Redesigning a nanobody against RsmD

The target is the 16S rRNA (guanine(966)-N(2))-methyltransferase RsmD from Eubacteriales.

Target sequence: MRIIAGRSKGRILESIKGRNTRPTSDKVKEALFNIIQGRIPESIVLDIFAGTGNLGLESLSRGANRAIFIDNDIKAVKTIKRNCYNLGYEKQSEIYRNDAARGLTELSKRDILFDIIFMDPPYGRGYEEPLLQLIYDLNILHNDGIIVIEHDSKTVLPIRIAGLYCYDSRKYGGTGVSFYRKE

Starting nanobody, numbered sequentially rather than by an antibody scheme: QVQLVESGGGSVQAGGSLRLSCAASGTTSELRIFGWFRQAPGKEREGVAALRPGRGYTYYADSVKGRFTVSLDNAKNTVYLQMNSLKPEDTALYYCAATDEPYFRRNIFKVFDYWGQGTQVTVSA

Structure prediction before any mutation:
Amino acid sequence: MRIIAGRSKGRILESIKGRNTRPTSDKVKEALFNIIQGRIPESIVLDIFAGTGNLGLESLSRGANRAIFIDNDIKAVKTIKRNCYNLGYEKQSEIYRNDAARGLTELSKRDILFDIIFMDPPYGRGYEEPLLQLIYDLNILHNDGIIVIEHDSKTVLPIRIAGLYCYDSRKYGGTGVSFYRKE
Amino acid sequence: QVQLVESGGGSVQAGGSLRLSCAASGTTSELRIFGWFRQAPGKEREGVAALRPGRGYTYYADSVKGRFTVSLDNAKNTVYLQMNSLKPEDTALYYCAATDEPYFRRNIFKVFDYWGQGTQVTVSA
Repeated sequence: MRIIAGRSKGRILESIKGRNTRPTSDKVKEALFNIIQGRIPESIVLDIFAGTGNLGLESLSRGANRAIFIDNDIKAVKTIKRNCYNLGYEKQSEIYRNDAARGLTELSKRDILFDIIFMDPPYGRGYEEPLLQLIYDLNILHNDGIIVIEHDSKTVLPIRIAGLYCYDSRKYGGTGVSFYRKE
Repeated sequence: QVQLVESGGGSVQAGGSLRLSCAASGTTSELRIFGWFRQAPGKEREGVAALRPGRGYTYYADSVKGRFTVSLDNAKNTVYLQMNSLKPEDTALYYCAATDEPYFRRNIFKVFDYWGQGTQVTVSA
């Protein structure tokens, strides 16, 4: 997986050792970031189920101000830390080992409003809707912010959940990407 | 290392307009959010308006929404507060403020580190 654009364009991200992970393809990532590119400059980004940090790091390369990464896997956390160090984003990054829901709850205590929240949960585990509900209830999304969810293309997500509205949805083979905002 | 100097205060009759200026100097490249505060005699200082230039986000206290506009001239490092339809209750000492806080927070007015000396606005009935 590589950084596609920005100050780190072309840099290769280290993979998570000992795991067969399927990162977002370069094609899906390029398409996704073309859709949201106007939202990236000076943004505050949250990357949950961060894996290698692929989406949060791409955002930093394209001019995001800060990125917070959450993953419950210690190997993923170590990989994100290495990638942040190698790319020079240590001072722009916070990296937490935590369960997604618990991590979101802890972040809500800091009174932060995110501009972009990425979610790439394991497919078929039912994380999407409960986490969308939680993000809304915790009031951690800026009123102009968005949530970007990668999911199995066969998964049907609701057009509305809590006060969130799915304003765009795309398919890229077996991968779906859905975009939510506050109504 | 950051210095904020307000100007443009004065006296005006109700219904009038004033534009406050805040010239920022020193190590200004890390500043992320600018704000205006006011303090009326015998009252606590309150947030009036805030601007996050990098995102174009603005916030206004309910009491001034629709009447006041905050803006930034990057070339001059100067923040403005355009105050229209002024009321006697707008009478106060107005302060410019700034911060390098990276996070936009629900209570935007609690993060400011750098403060000007203030400029007086007086609105007569």

All structures and outcomes here come from comparing computed predictions, not from measurements.

Problem: In the binder's CDR2, R55 hydrogen-bonds to the target's R39 and P41 backbones, lies against E42 and S43, and forms a salt bridge with D115. Binder N107, in CDR3, grazes target D111. Is R55L/N107E better, worse or a tie?

Solution: Worse, by prediction, so the parent sequence stays. Leucine rests against target R39, S43 and D115 without arginine's polar bonds, and binder Y57 loses D115. These losses probably outweigh new contacts from binder R32 and Y59 to target N65 and H142, though N107E may contribute.

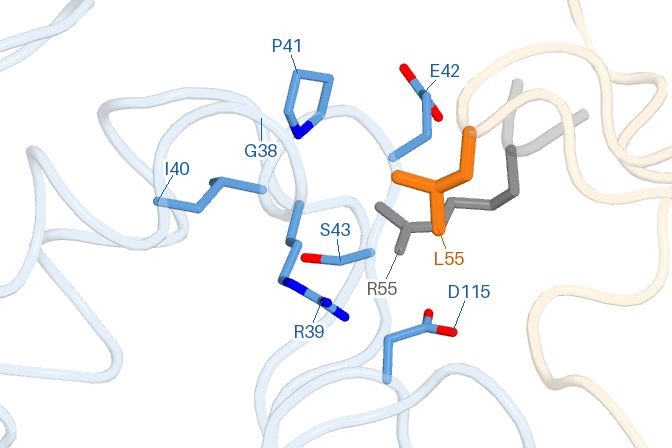
R55L near target R39, P41 and D115, with the old side chain gray, the new orange and target residues blue. Throughout, dashed lines are the polar contacts of just the one model drawn; the description keeps to bonds found in a majority of the models.

Problem: Binder R52, in CDR2, hydrogen-bonds to the target's E42 backbone and pairs with D115, while binder N107 is peripheral. Is R52I/N107F a good or bad idea?

Solution: A bad idea; predicted binding drops sharply, and no reliable pose emerges. Losing a positive charge beside acidic residues may be responsible, but the replacements are not separated.

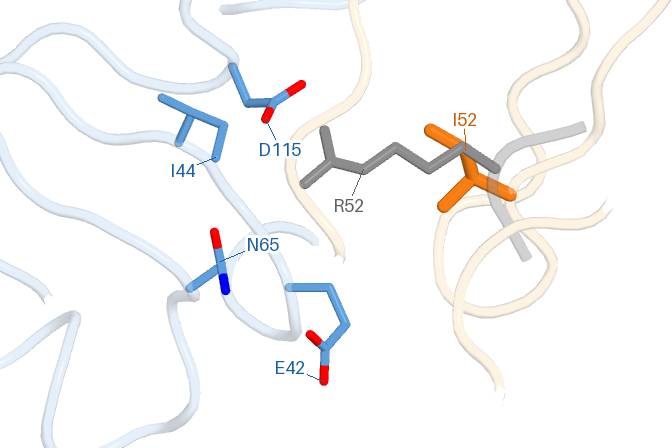
R52I beside target E42 and D115.

Problem: Binder R106, in CDR3, hydrogen-bonds to the target's S108, D111 and N139 backbones, lies against L113 and forms a salt bridge with D111. Any binding benefit from R106F?

Solution: None. It is a large predicted liability, leaving the binder's placement uncertain. Phenylalanine offers neither charge nor side-chain hydrogen bonds, which likely explains the loss.

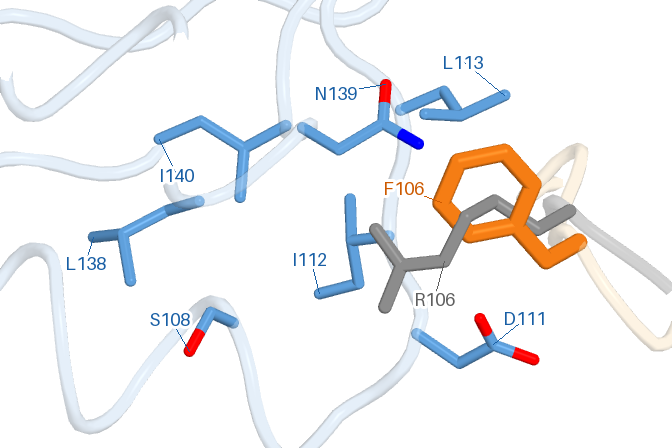
R106F among target S108, D111, L113 and N139.

Problem: Binder G54, in CDR2, skims target P41 and E42. Binder F104, in CDR3, shares a backbone hydrogen bond with target L113 and leans on H142. How does G54A/F104W rate: better, worse or tied?

Solution: Far better in the prediction, and this variant becomes the parent sequence. Alanine settles against target E42, tryptophan keeps phenylalanine's contacts, and binder R105 gains contact with target I112. The added methyl and larger ring may give a snugger fit, though neither can be credited alone.

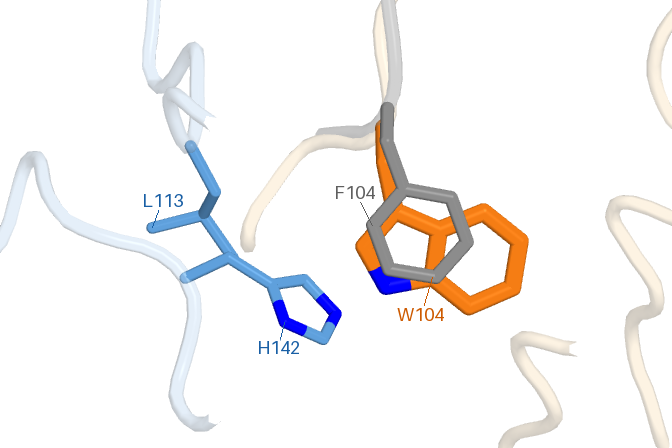
F104W beside target L113 and H142.

Problem: Binder R55 still bonds to target R39, P41 and D115. Good idea or bad for binding: R55I?

Solution: Bad; modelled binding falls steeply, with no dependable pose. Isoleucine's hydrocarbon side chain presumably leaves the target's backbone carbonyls and D115 without their partner.

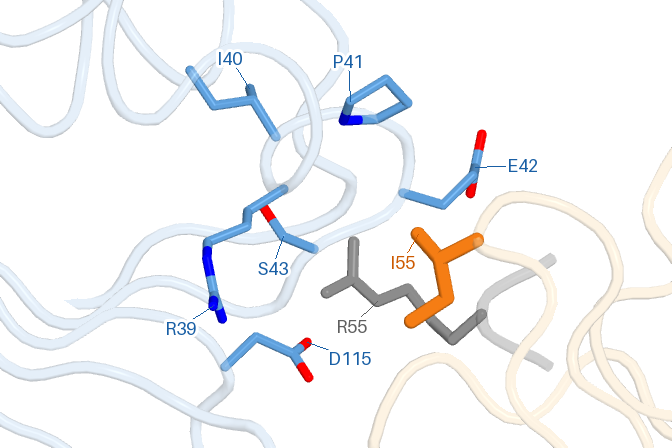
R55I near target R39, P41 and D115.

Problem: In CDR3, binder Y103 nestles against target I44, R66 and I112 and hydrogen-bonds to E94. Binder R105 touches target D111 and I112 and bonds to the backbone of the like-charged R110. Does Y103P/R105G bring any benefit?

Solution: No, it carries a heavy predicted cost, and the complex cannot be placed confidently. Stripping both side chains removes contact surface, and proline and glycine may also reshape the loop.

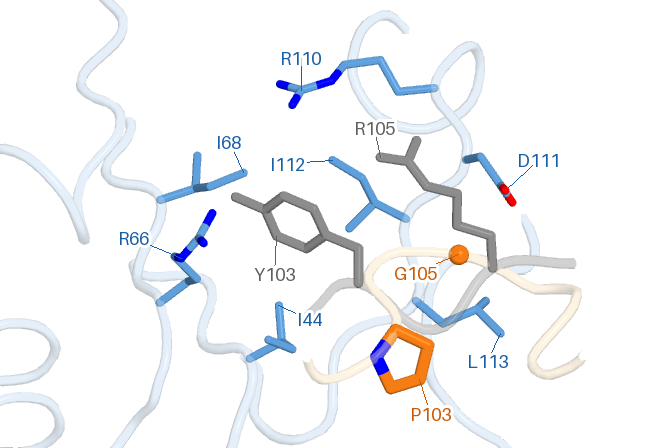
Y103P/R105G with target I44, R66, R110 and I112.

Problem: Binder R106 pairs with target D111 and bonds to the S108 and N139 backbones. Is the R106K variant better, worse or a tie?

Solution: A predicted tie, so the parent sequence keeps arginine. Lysine loses the hydrogen bonds to target S108 and N139 but retains the packing, plus the backbone bond and salt bridge to D111. Charge therefore seems to matter more than the lost bonds.

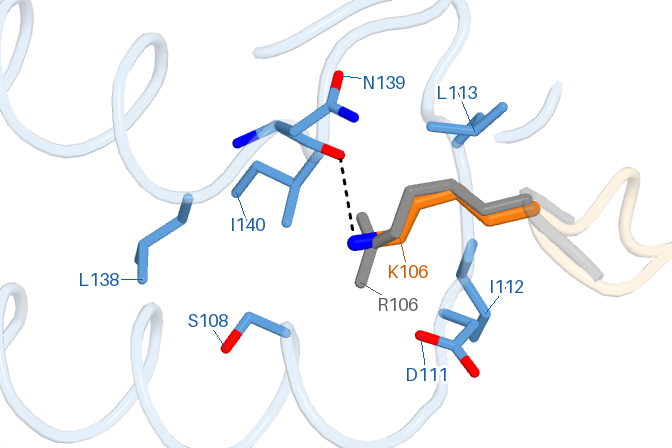
R106K among target S108, D111 and N139.

Problem: Binder R105 sits near target R110, and both it and binder R106 touch target D111. Is R105D/R106L a good idea?

Solution: No; expected binding drops greatly, and no trustworthy pose results. Although aspartate might complement target R110, this variant removes the salt bridge to D111 and puts a negative charge nearby, probably a poor trade.

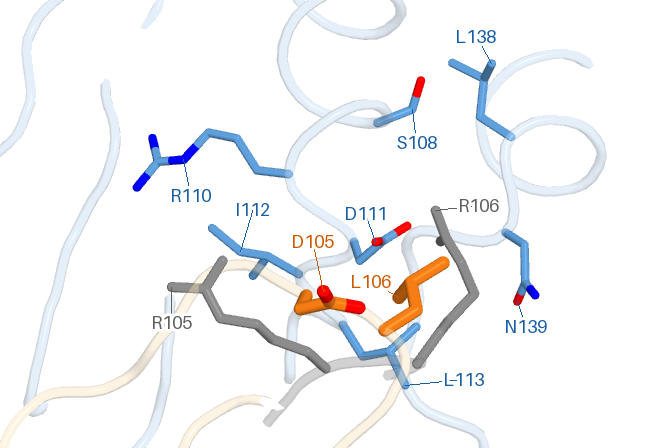
R105D/R106L laid onto the parent's pose, near target R110, D111 and L113.

Problem: Binder R55 lies against the target's acidic E42 and D115. Any gain from R55D?

Solution: None. Predicted binding is far weaker and the pose unresolved. Aspartate is likely repelled by these acids, and it cannot donate hydrogen bonds to the target backbone.

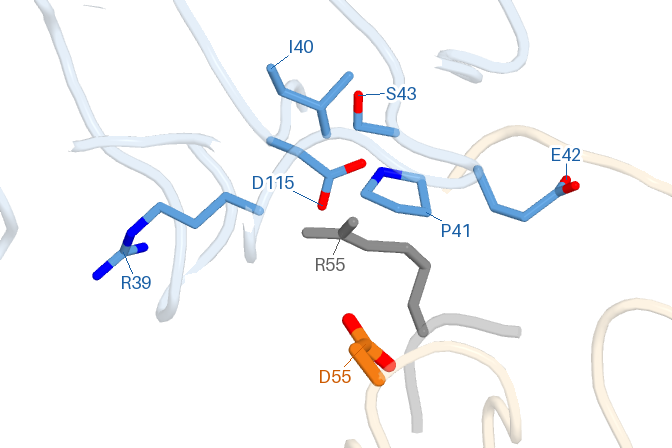
R55D beside target E42, S43 and D115.

Problem: Binder R32, in CDR1, only brushes target E42 and N65. Which label fits R32K: better, worse or tie?

Solution: Better, as computed, and the replacement joins the parent sequence. Lysine touches the same residues just as lightly, so the contacts do not explain the gain.

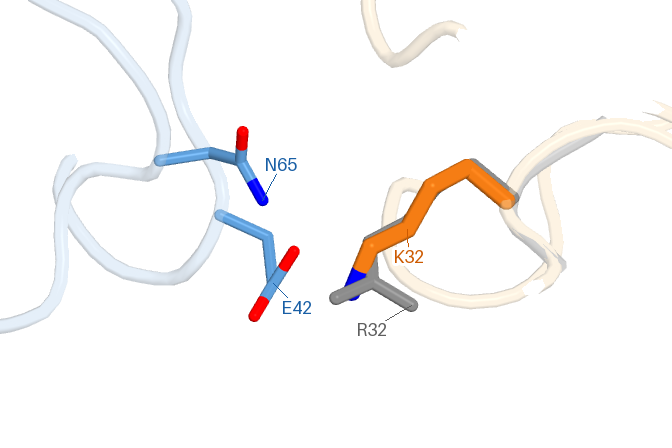
R32K near target E42 and N65.

Problem: Binder F34, in CDR1, and E101, in CDR3, have no lasting contact with the target. Is F34Y/E101D a good or bad idea?

Solution: A good idea; predicted affinity rises, and both replacements are carried forward. Neither new residue steadily engages the target. An effect on loop shape is possible, but the contacts offer no explanation.

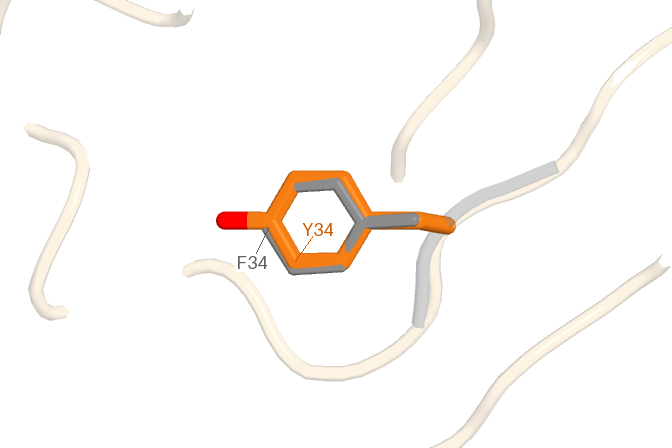
F34Y, with no target residue close enough to draw.

Problem: Binder Y103 rests on target I44, R66 and I112 and bonds to E94. Does binding benefit from Y103K?

Solution: No, it is a major predicted liability, with no convincing pose. Lysine could in principle pair with target E94, but it probably covers the isoleucines less well than a ring and may be repelled by R66.

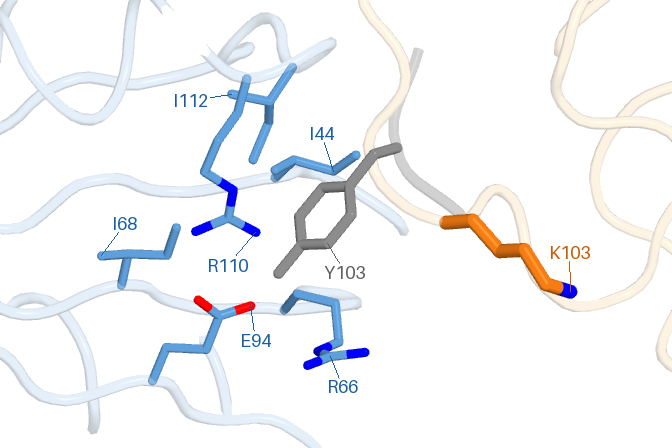
Y103K among target I44, R66, E94 and I112.

Problem: Binder R52 now makes both its hydrogen bond and its salt bridge with target E42. Binder R106 pairs with target D111 and bonds to the S108, L138 and N139 backbones. Is R52N/R106Y better, worse or tied?

Solution: Worse in the prediction. Asparagine makes no stable target contact. Tyrosine keeps the backbone bond to target D111 and packs against D111 and L113, but loses arginine's other bonds. Either missing salt bridge could account for the decline.

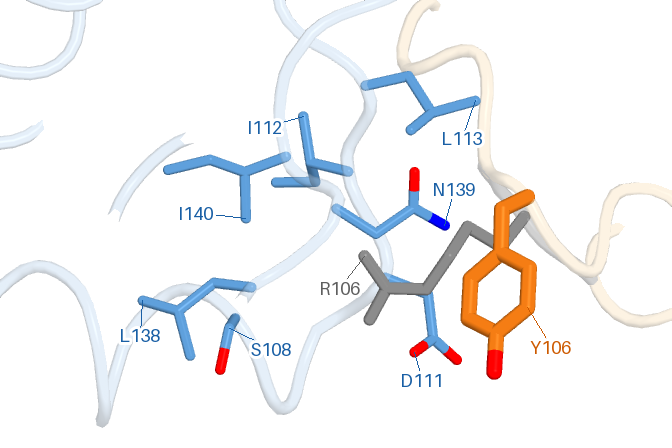
R106Y beside target D111, L113 and N139.

Problem: Binder R55 and Y57, both in CDR2, bond to target D115, and the tyrosine also leans on target H142. Good idea or bad: R55L/Y57F?

Solution: Bad; computed binding weakens drastically, and the pose is uncertain. Neither new side chain can hydrogen-bond to target D115, which plausibly loosens CDR2's hold.

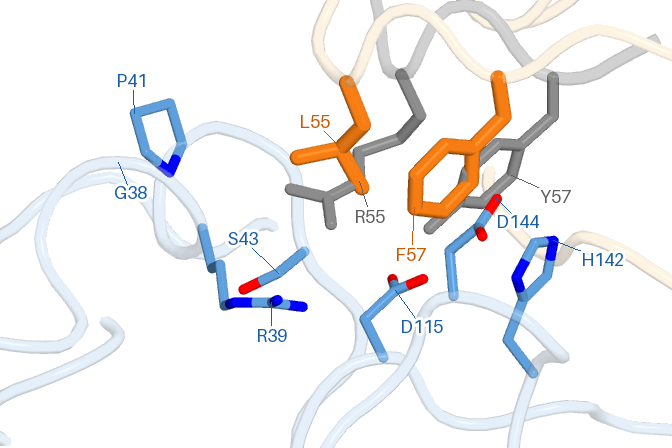
R55L/Y57F near target R39, D115 and H142.

Problem: Binder R55 links target R39, P41 and D115, whereas binder N107 now has no consistent target contact. Any benefit from R55H/N107I?

Solution: None; the predicted penalty is large, and no reliable arrangement appears. Histidine, shorter and mostly neutral, probably cannot reproduce arginine's bonds, although N107I may share the blame.

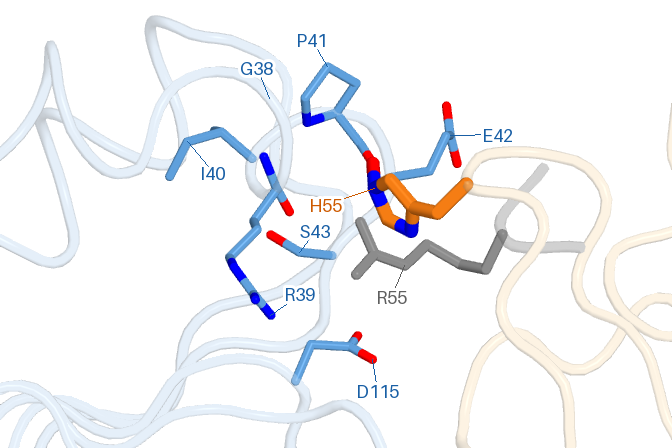
R55H with target R39, P41 and D115.

Problem: Binder R55 pairs with target D115, and binder R105 bonds to the target's R110 backbone despite their like charges. Is R55L/R105F better, worse or a tie?

Solution: Far worse, as modelled. Leucine hardly reaches arginine's former partners. Phenylalanine keeps the packing against target D111 and I112 but loses the hydrogen bond. Any relief from repulsion seems too small to offset these losses.

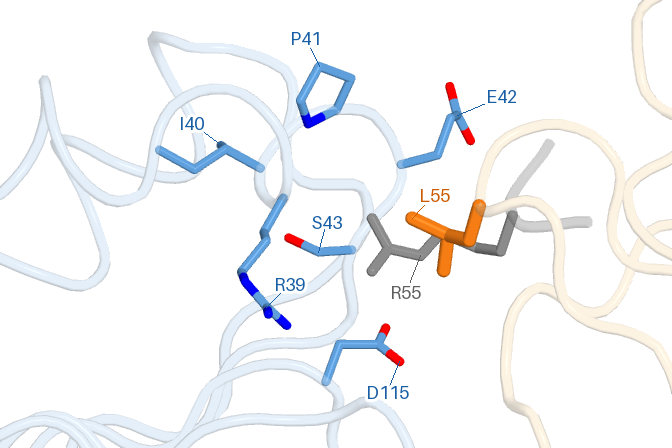
R55L near target P41, E42, S43 and D115.

Problem: Binder A54 touches target E42, while binder Y103 covers target I44, R66 and I112 and bonds to E94. Is A54L/Y103E a good or bad idea?

Solution: A bad idea; predicted affinity falls sharply. Leucine still touches target E42, and glutamate trades tyrosine's contacts for a hydrogen bond to target N65 and a salt bridge with R66. Binder K32 and P102 gain contact with target E42, and binder Y57 with target D144, but binder R55 stops packing against target E42, S43 and D115. The new contacts apparently cannot repay the losses, and either replacement may be responsible.

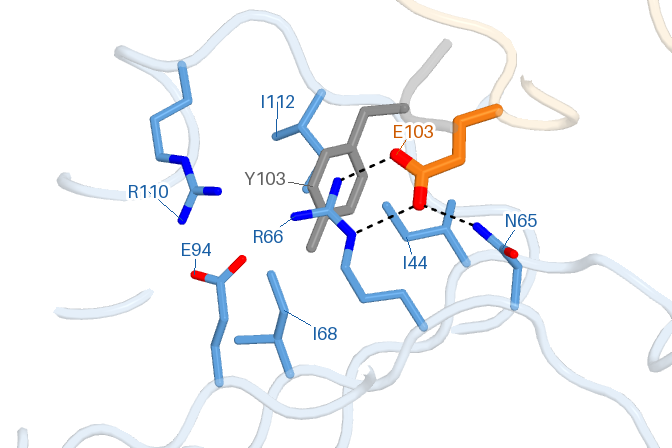
Y103E among target I44, N65, R66 and E94.

The best design overall carries R32K/F34Y/G54A/E101D/F104W. It is predicted to bind far better than the starting nanobody, with a confidently modelled interface.

Final sequence: QVQLVESGGGSVQAGGSLRLSCAASGTTSELKIYGWFRQAPGKEREGVAALRPARGYTYYADSVKGRFTVSLDNAKNTVYLQMNSLKPEDTALYYCAATDDPYWRRNIFKVFDYWGQGTQVTVSA

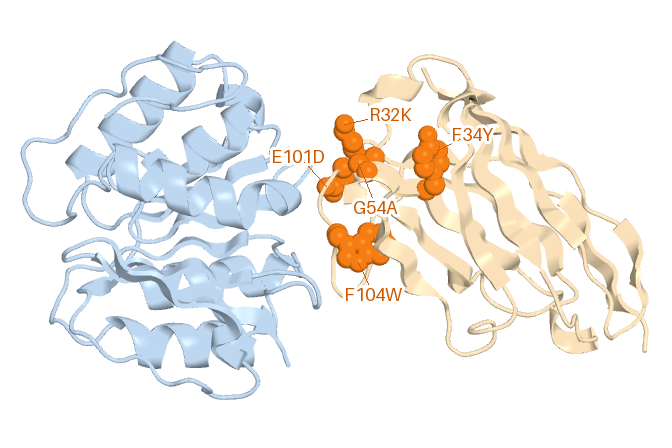
The whole final complex, with the target pale blue, the binder pale orange and side chains that differ from the start as orange spheres.

The predictions favor a binder that meets this target's acidic residues with positive charge: arginine at 55 for target D115 and nearby backbone carbonyls, and arginine or lysine at 106 for target D111. They also favor tyrosine at 103, covering target I44 and I112 while bonding to E94. Binder R52, Y57 and R105 add hydrogen bonds and appear worth keeping, though each is replaced only alongside another residue.

Around this core, the predictions favor binder A54 and W104 together, against target E42 and H142 respectively. They also favor binder K32 and the Y34 and D101 pair, for reasons the contacts leave open. They argue against hydrophobic or acidic residues at 55, uncharged residues at 106, and trading the ring at 103 for a charged side chain.